Fitting a nanobody to the helical surface of CcmK/EutM

A surface that mixes hydrocarbon with charge poses a chemical problem: a binder must cover the greasy parts without stranding polar groups away from water. The target here is the microcompartment protein CcmK/EutM from Pseudomonadota, and the binder is a nanobody. All structures and outcomes below are computer predictions, with no binding measured.

Target: MEKDLARHVIRVAFRNAAELQGLLVLLKEHCSAEEYKVYAAGIASAIDGIGAGLTNKVLSSHPDLAEEIEASLAKYDRLI

Starting nanobody: QVQLVESGGGLVQTGGSLRLSCAASGRTFTIKAMGWFRQAPGKEREFVSSIFWNSGRTFYANSVKGRFTISRDNAKNTVYLQMNSLKAEDTAVYYCAAATFYPSKLGREELYYYWGQGTQVTVSS

In silico complex, binder last:
């Protein structure tokens, strides 16, 4: 996979994971602890699947993108 | 799939130091970030510090900056928290946490899926 396509795959994975991460925050604020636990487990599993199925596979072939991700998160609190 | 075990807590006087350790086991190659959170009696759990596993970039809550240092040992799959100049306000149960996807906000406990059982730190005068 070419590096420009790898960057795109990473951006798609992060956009979707970030939406699910935001949902965790929203549900914690508006649900009982018991209900939150049920949804949080499912959402964590979904995010883990995005990581294992997409992000980690791309990073194994393009390890320099890990530093790019971390630098962007450190500076902007998001991957730009 | 990732297990975390904290150690190094204890009783210490104000102005003293402690070093906490957190050993990770299991599928540790999936870890992207590790961090420390703490919970004092009757309070919400709060962010203390975190570190990106790949780069070693570190982050700190304002209340601990300049006093606490997070570090990692990749060979041992272990993260450390060096706590200096301890205050009574630092008394809490300290939890190690790990994220296997990059947290979009490093201080949000919801974004860390794996947790240790905690280690007590007590600071007395």
């Amino acid at each position: 996979m070419e590096k420009d396509l790898a960057r795109h795959v990473i951006r798609v994975a992060f956009r979707n994971a970030a939406e699910l991460q935001g949902l965790l925050v929203l549900l914690k604020e508006h649900c009982s602890a018991e209900e939150y636990k049920v949804y949080a487990a499912g959402i964590a599993s979904a995010i883990d699947g995005i990581g294992a199925g997409l992000t980690n596979k791309v990073l194994s072939s393009h390890p320099d993108l890990a530093e790019e991700i971390e630098a962007s998160l450190a500076k902007y609190d998001r991957l730009i | 799939q990732v297990q975390l075990v904290e150690s190094g807590g204890g009783l210490v006087q104000t102005g003293g130091s402690l070093r906490l350790s957190c050993a990770a086991s299991g599928r540790t190659f999936t870890i992207k970030a590790m961090g420390w959170f703490r919970q004092a009696p009757g309070k919400e759990r709060e962010f203390v510090s975190s570190i990106f596993w790949n780069s070693g970039r570190t982050f700190y809550a304002n209340s601990v900056k300049g006093r606490f240092t997070i570090s990692r040992d990749n060979a041992k799959n272990t993260v450390y928290l060096q706590m200096n100049s301890l205050k009574a306000e630092d008394t809490a149960v300290y939890y190690c946490a790990a994220a296997t996807f990059y947290p979009s906000k490093l201080g949000r406990e919801e974004l860390y899926y794996y947790w240790g059982q905690g280690t007590q730190v007590t600071v007395s005068s």

Numbering runs sequentially along each chain, without an antibody numbering scheme. Each variant is built from, and compared with, the best design so far, called the incumbent. Substituted residues always belong to the binder, and the partners they touch belong to the target.

Q: What follows from changing threonine 30 to serine, tyrosine 102 to phenylalanine and serine 104 to threonine? Thr30 has no steady partner. In CDR3, Tyr102 packs against target Phe14, Ile69, Glu70 and Leu73 and hydrogen bonds to Glu70 and Gln21, while Ser104 also bonds to Gln21.

A: Predicted affinity increases, and all three substitutions carry forward. Phe102 gives up Leu73 and the Glu70 bond but reaches Leu59. Thr104 keeps its Gln21 bonds and adds contact with Ala18, while Ser30 stays free. The new nonpolar packing may explain the gain.

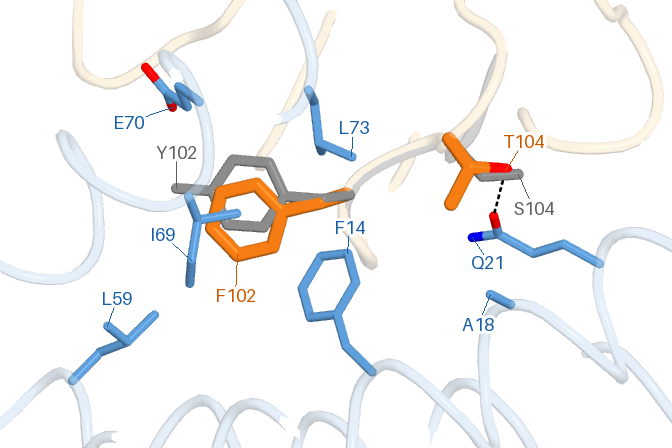
Tyrosine 102 to phenylalanine and serine 104 to threonine near target Phe14, Ala18, Gln21 and Leu59, with old side chains gray, new ones orange and target residues blue. Here and below, any dashes link polar atoms that lie close in one sampled model; a bond that most other predictions lack is treated as absent in the text.

Q: How do serine 55 to threonine and tyrosine 113 to leucine fare? Ser55, in CDR2, hydrogen bonds to target Glu70, and Tyr113, in CDR3, rests on Ala44.

A: The variant scores far below the incumbent. Thr55 keeps the bonds and packs against Glu67 and Glu70, and Leu113 still meets Ala44, so the contacts leave the loss unexplained.

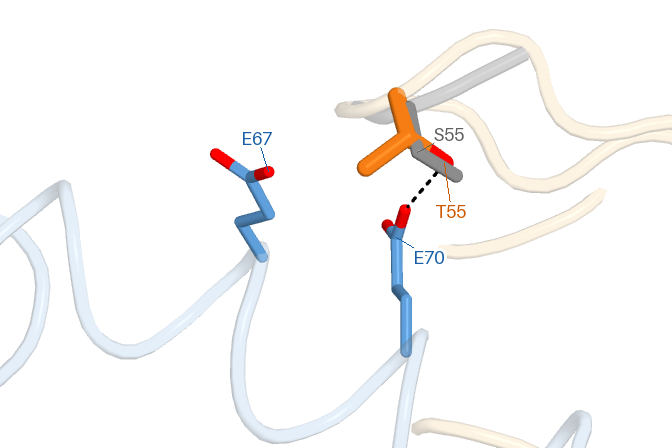
Serine 55 to threonine beside target Glu67 and Glu70.

Q: What about phenylalanine 29 to aspartate, serine 55 to arginine and phenylalanine 101 to glycine? Phe29 has no lasting contact, Ser55 bonds to target Glu70, and Phe101 lies against Phe14, Ala17, Ile47, Gly51 and Thr55.

A: The predicted loss is large. Arg55 trades the Glu70 bonds for a salt bridge to Glu67, while Asp29 and Gly101 hold nothing. Removing the ring probably leaves a nonpolar hollow unfilled.

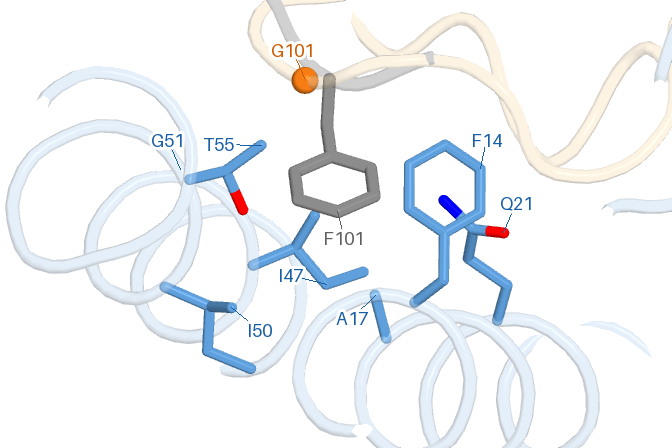
Phenylalanine 101 to glycine among target Phe14, Ala17, Ile47 and Thr55.

Q: Suppose we change phenylalanine 59 to tyrosine, phenylalanine 102 to isoleucine and arginine 108 to leucine? Phe59 touches target Ala74. Phe102 contacts Phe14, Gln21, Leu59, Ile69 and Glu70, and Arg108 covers Val25 and pairs with Glu29.

A: Predicted affinity is much lower. Ile102 retains only Phe14 and Ile69, Tyr59 grazes Ala74, and Leu108 loses its partners. A short, branched side chain may be unable to span the patch that a ring covers.

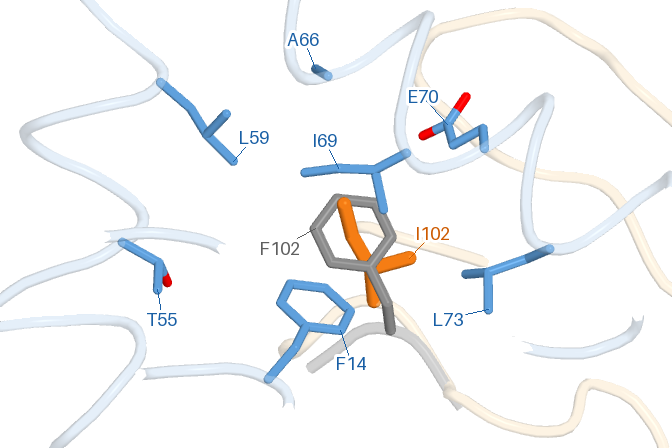
Phenylalanine 102 to isoleucine near target Phe14, Leu59 and Ile69.

Q: And serine 55 to arginine with phenylalanine 101 to glycine, on their own? These replace the serine bonded to target Glu70 and the ring beside Phe14 and Ile47.

A: The modelled interface deteriorates sharply. Arg55 pairs with Glu67, but Gly101 has no partner, and binder residues 102 and 104 lose their backbone bonds to Gln21. This pair is therefore enough for a large loss without Asp29.

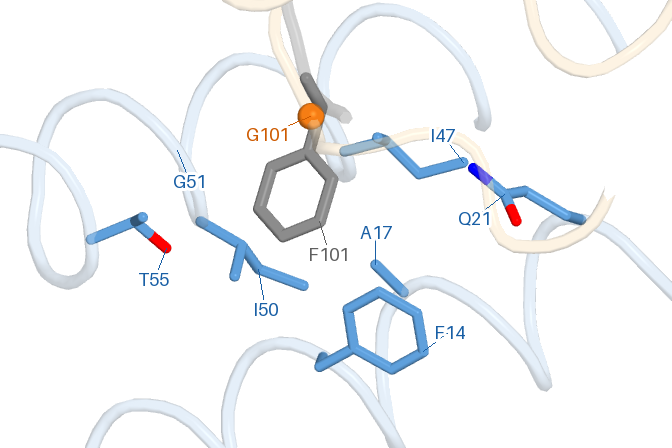
Phenylalanine 101 to glycine beside target Phe14, Gln21 and Ile47.

Q: What comes of phenylalanine 52 to leucine, serine 55 to glycine and tyrosine 113 to glycine? Phe52 covers target Glu70 and Leu73, Ser55 bonds to Glu70, and Tyr113 meets Ala44.

A: Predicted affinity decreases steeply. Leu52 keeps both partners, but Gly55 offers only a backbone bond, Gly113 leaves Ala44, and binder Thr100 releases Asp48. The glycines may both remove contacts and loosen their loops.

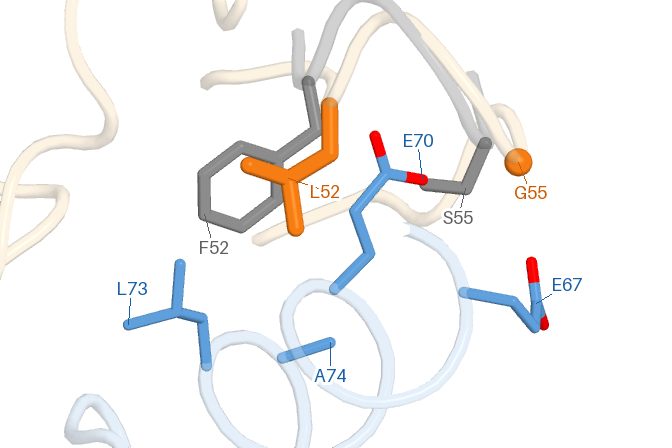
Phenylalanine 52 to leucine and serine 55 to glycine near target Glu70 and Leu73.

Q: How do phenylalanine 29 to aspartate, phenylalanine 102 to tryptophan and glycine 107 to tyrosine compare? Only Phe102 has steady partners, including target Phe14, Leu59, Ile69 and Glu70.

A: This variant scores above the incumbent and replaces it. Trp102 keeps those partners, adds Thr55 and Leu73, and hydrogen bonds to Glu70. Indole combines a broad nonpolar face with an NH donor, which suits such a mixed patch. Since Asp29 and Tyr107 make no steady contact, tryptophan is the likeliest contributor, though it is not isolated.

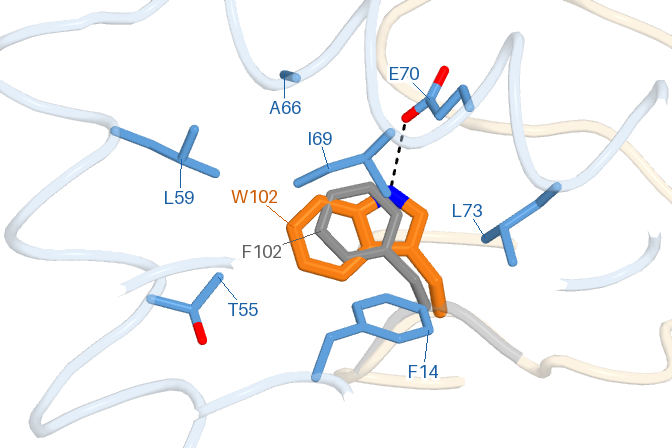
Phenylalanine 102 to tryptophan among target Phe14, Thr55, Leu59, Ile69, Glu70 and Leu73.

Q: What happens with serine 55 to arginine, phenylalanine 101 to glycine and tryptophan 102 to phenylalanine? Ser55 and Trp102 both bond to target Glu70, and Phe101 packs against Phe14, Ala17, Ile47 and Gly51.

A: The result is a large predicted loss. Both side-chain bonds to Glu70 disappear, Phe102 leaves Thr55, and Gly101 only brushes Gln21 and Ile47. Reduced packing and bonding probably compound each other.

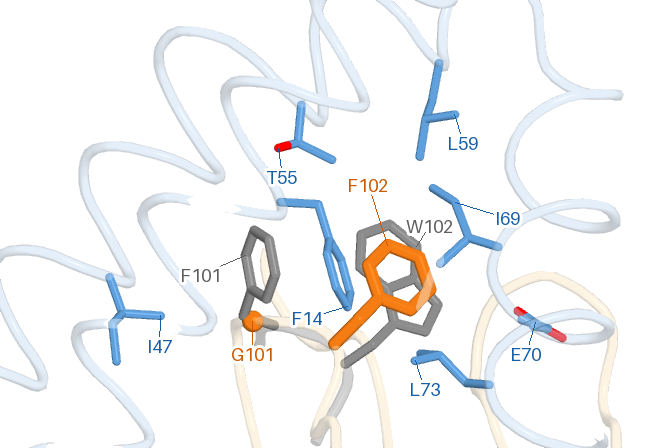
Tryptophan 102 to phenylalanine and phenylalanine 101 to glycine near target Phe14, Ile47 and Glu70.

Q: Consider lysine 32 to isoleucine, serine 55 to arginine and tryptophan 102 to phenylalanine. Lys32, in CDR1, hydrogen bonds to target Asn56, and the other two bond to Glu70. What results?

A: Predicted affinity is far lower, and the binder shifts on the target. Ile32 packs against Thr55, Arg55 pairs with Glu67, and binder residues 54 and 102 leave Glu70. Losing polar anchors may let the pose slide.

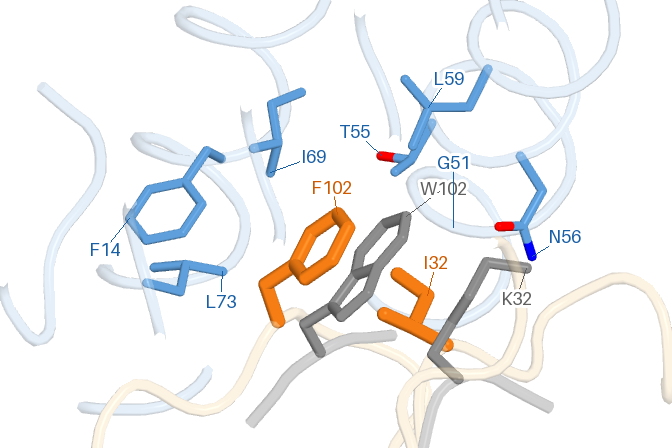
Tryptophan 102 to phenylalanine and lysine 32 to isoleucine near target Phe14, Thr55 and Asn56.

Q: What of threonine 104 to histidine, arginine 108 to methionine and leucine 111 to tyrosine? Thr104 touches target Ala18 and bonds to Gln21, Arg108 lies on Val25, and Leu111 lies on Gln21.

A: The variant scores below the incumbent. Met108 keeps Val25 and Tyr111 gains it, but His104 touches Ala18 without bonding to Gln21. The extra packing seems not to repay the missing bonds.

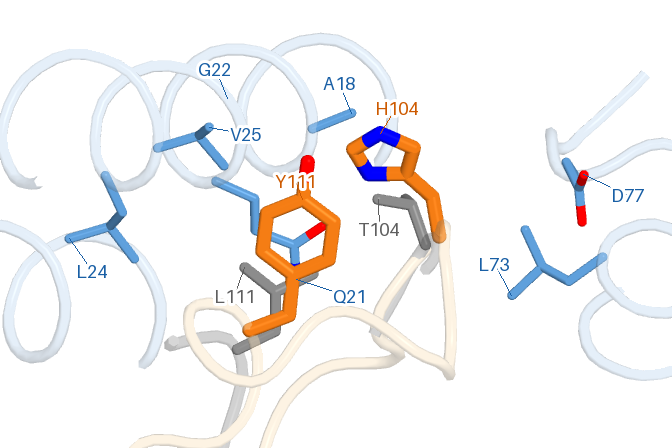
Threonine 104 to histidine and leucine 111 to tyrosine near target Ala18, Gln21 and Val25.

Q: How does CDR2 respond to asparagine 54 to glycine, arginine 57 to leucine and phenylalanine 59 to tyrosine? Asn54 contacts target Ala66 and Glu70, Arg57 pairs with Glu67 and touches Ala71, and Phe59 meets Ala74.

A: Predicted affinity decreases. Gly54 retains only its backbone bond to Glu70, while Leu57 and Tyr59 merely skim the helix. Losing a positive charge beside this acidic stretch plausibly contributes.

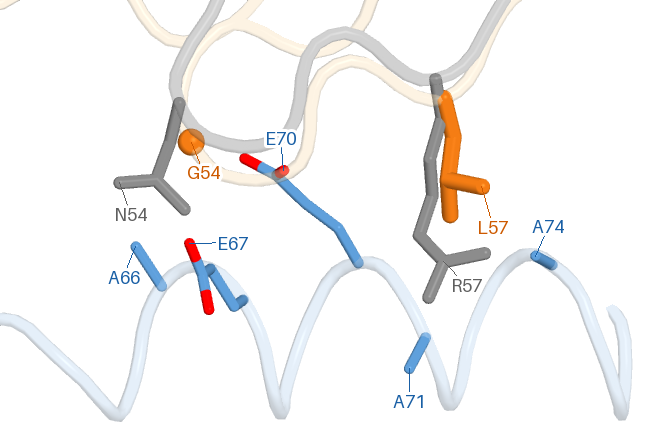
Asparagine 54 to glycine and arginine 57 to leucine near target Ala66, Glu67 and Glu70.

Q: What about lysine 32 to isoleucine with phenylalanine 101 to glycine? Lys32 bonds to target Asn56, and Phe101 sits against Phe14, Ala17, Ile47 and Gly51.

A: The modelled interface deteriorates greatly, and the pose moves. Ile32 meets Thr55, Gly101 makes only fleeting contacts, and binder Asn54 lets go of Ala66 and Glu70. Both variants with Ile32 shift, suggesting that the lysine helps position the binder.

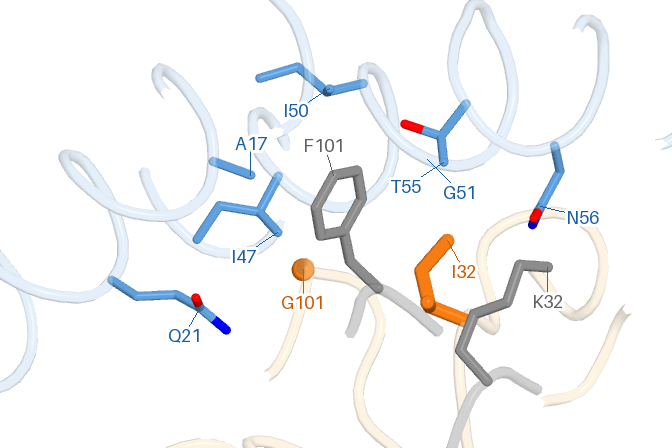
Phenylalanine 101 to glycine and lysine 32 to isoleucine near target Ala17, Ile47, Thr55 and Asn56.

Q: Where do phenylalanine 52 to glutamine and arginine 108 to leucine lead? Phe52 covers target Glu70 and Leu73, and Arg108 covers Val25.

A: Predicted affinity is lower. Gln52 hardly reaches its partners, Leu108 leaves Val25, and binder Arg57 loses its Glu67 salt bridge. A flexible amide is probably a poorer cover for Leu73 than a ring.

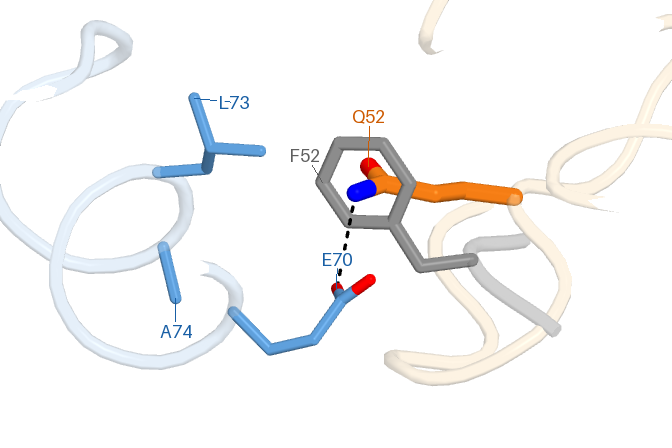
Phenylalanine 52 to glutamine beside target Glu70 and Leu73.

Q: What is the effect of asparagine 54 to lysine and threonine 104 to arginine? Asn54 contacts target Ala66 and Glu70, and Thr104 contacts Ala18 and Gln21.

A: The variant scores far below the incumbent. Lys54 forms no salt bridge and stops packing against Glu70. Arg104 reaches the backbone of Asp77 but loses Ala18 and the side-chain bond to Gln21. It also approaches target Arg78, where repulsion is likely.

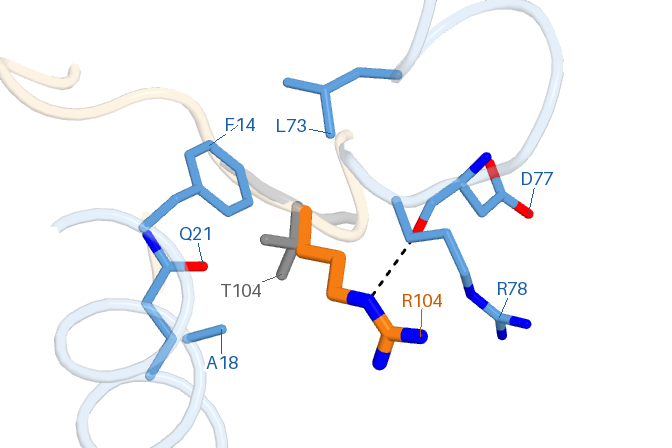
Threonine 104 to arginine near target Gln21, Asp77 and Arg78.

Q: How do serine 30 to threonine, serine 55 to tyrosine and tryptophan 102 to phenylalanine perform? Ser30 grazes target Asn56, Ser55 bonds to Glu70, and Trp102 bonds to Glu70 and Gln21.

A: There is a large predicted loss. Thr30 has no partner, and Tyr55 spreads over Ala66, Glu67 and Glu70. Both side-chain bonds to Glu70 vanish, as do the bond from position 102 to Gln21 and binder Arg57's salt bridge. Added bulk apparently cannot replace these polar links.

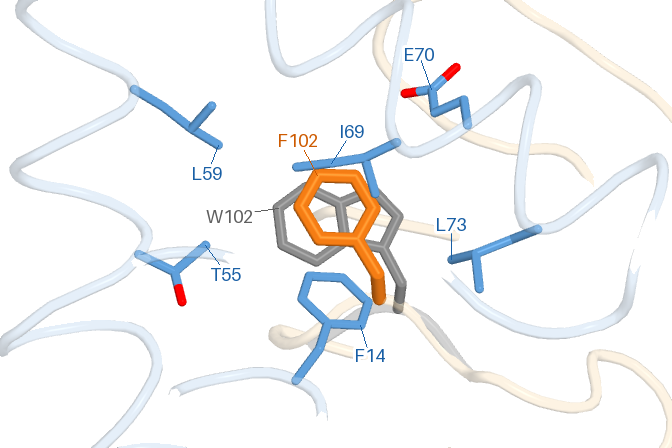
Tryptophan 102 to phenylalanine among target Phe14, Leu59, Ile69 and Glu70.

Q: What follows from lysine 32 to tryptophan, serine 55 to tyrosine and glutamate 109 to glutamine? The old residues bond to target Asn56, bond to Glu70 and pair with Lys28, respectively.

A: The variant scores far below the incumbent, and the prediction settles on no reliable binding arrangement. New contacts cannot be read, so crowding by the two rings is only a conjecture.

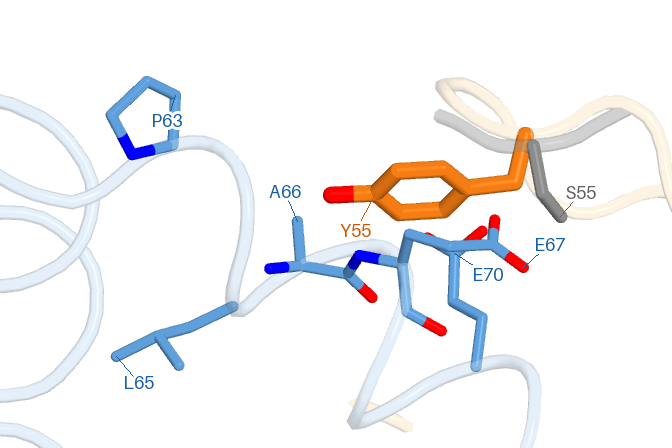
Serine 55 to tyrosine, laid onto the incumbent's pose, near target Ala66, Glu67 and Glu70.

Q: What about phenylalanine 101 to asparagine and glutamate 109 to aspartate? Phe101 packs against target Phe14, Ala17, Ile47 and Gly51, and Glu109 forms a salt bridge with Lys28.

A: The modelled interface improves, and both substitutions carry forward. Asn101 leaves Ile47 and Gly51 but keeps Phe14 and Ala17, and it hydrogen bonds to Gln21 and the Phe14 backbone. The shorter Asp109 scarcely reaches Lys28. The hollow around position 101 thus offers polar partners, which an amide may satisfy where a phenyl ring or glycine cannot.

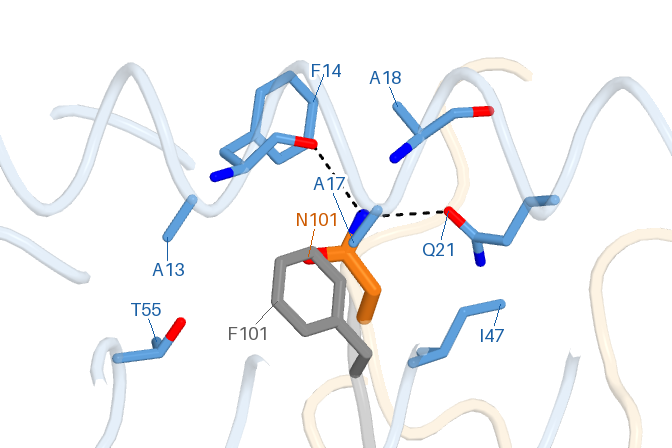
Phenylalanine 101 to asparagine among target Phe14, Ala17 and Gln21.

Q: What comes of lysine 32 to serine, phenylalanine 59 to tyrosine and alanine 99 to valine? Lys32 bonds to target Asn56, Phe59 meets Ala74, and Ala99 brushes Gln21.

A: Predicted affinity decreases sharply. Tyr59 keeps Ala74, but Val99 has no partner and Ser32 seems too short to bond to Asn56. Binder Asn54 and Ser55 also lose their backbone bonds to Glu70, which may add to the cost.

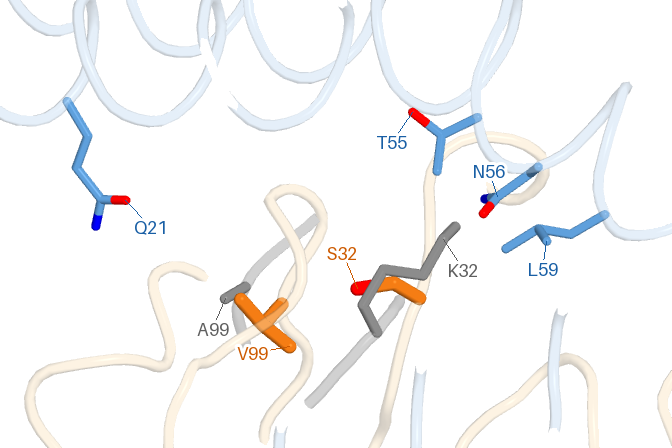
Lysine 32 to serine and alanine 99 to valine near target Gln21 and Asn56.

The best design scores far above the start and has a confidently predicted interface. It carries Asp29, Ser30, Asn101, Trp102, Thr104, Tyr107 and Asp109.

Final nanobody: QVQLVESGGGLVQTGGSLRLSCAASGRTDSIKAMGWFRQAPGKEREFVSSIFWNSGRTFYANSVKGRFTISRDNAKNTVYLQMNSLKAEDTAVYYCAAATNWPTKLYRDELYYYWGQGTQVTVSS

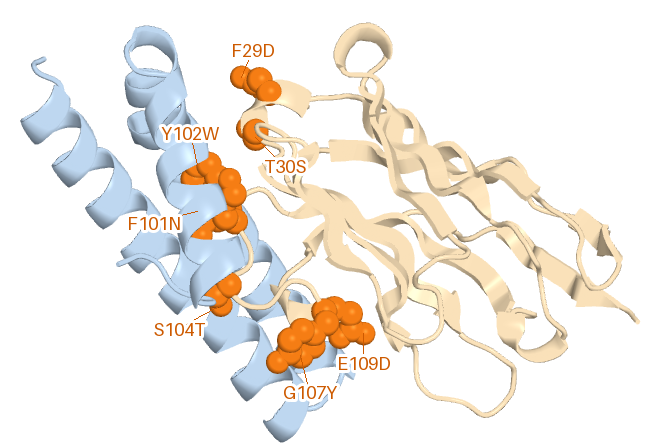
The whole final complex, with the target pale blue, the binder pale orange and side chains that differ from the start as orange spheres.

What the predictions favor is nonpolar cover joined to well-placed hydrogen bonds, although grouped substitutions leave each position's share uncertain. In CDR3, they favor tryptophan at 102, spanning target Phe14, Ile69 and Leu73 while bonding to Glu70. Beside it they favor asparagine at 101, bonded to Gln21 and the Phe14 backbone, and a small hydroxyl side chain at 104. In CDR2, they favor phenylalanine at 52 over Leu73, asparagine at 54 and serine at 55 against Glu70, and arginine at 57 opposite Glu67. In CDR1, lysine at 32 reaches Asn56. The salt bridge from position 109 to Lys28 appears dispensable.

The predictions argue against variants that replace Ser55 or Lys32, put glycine at 101, shrink Trp102, or bring a long positive side chain from 104 toward target Arg78.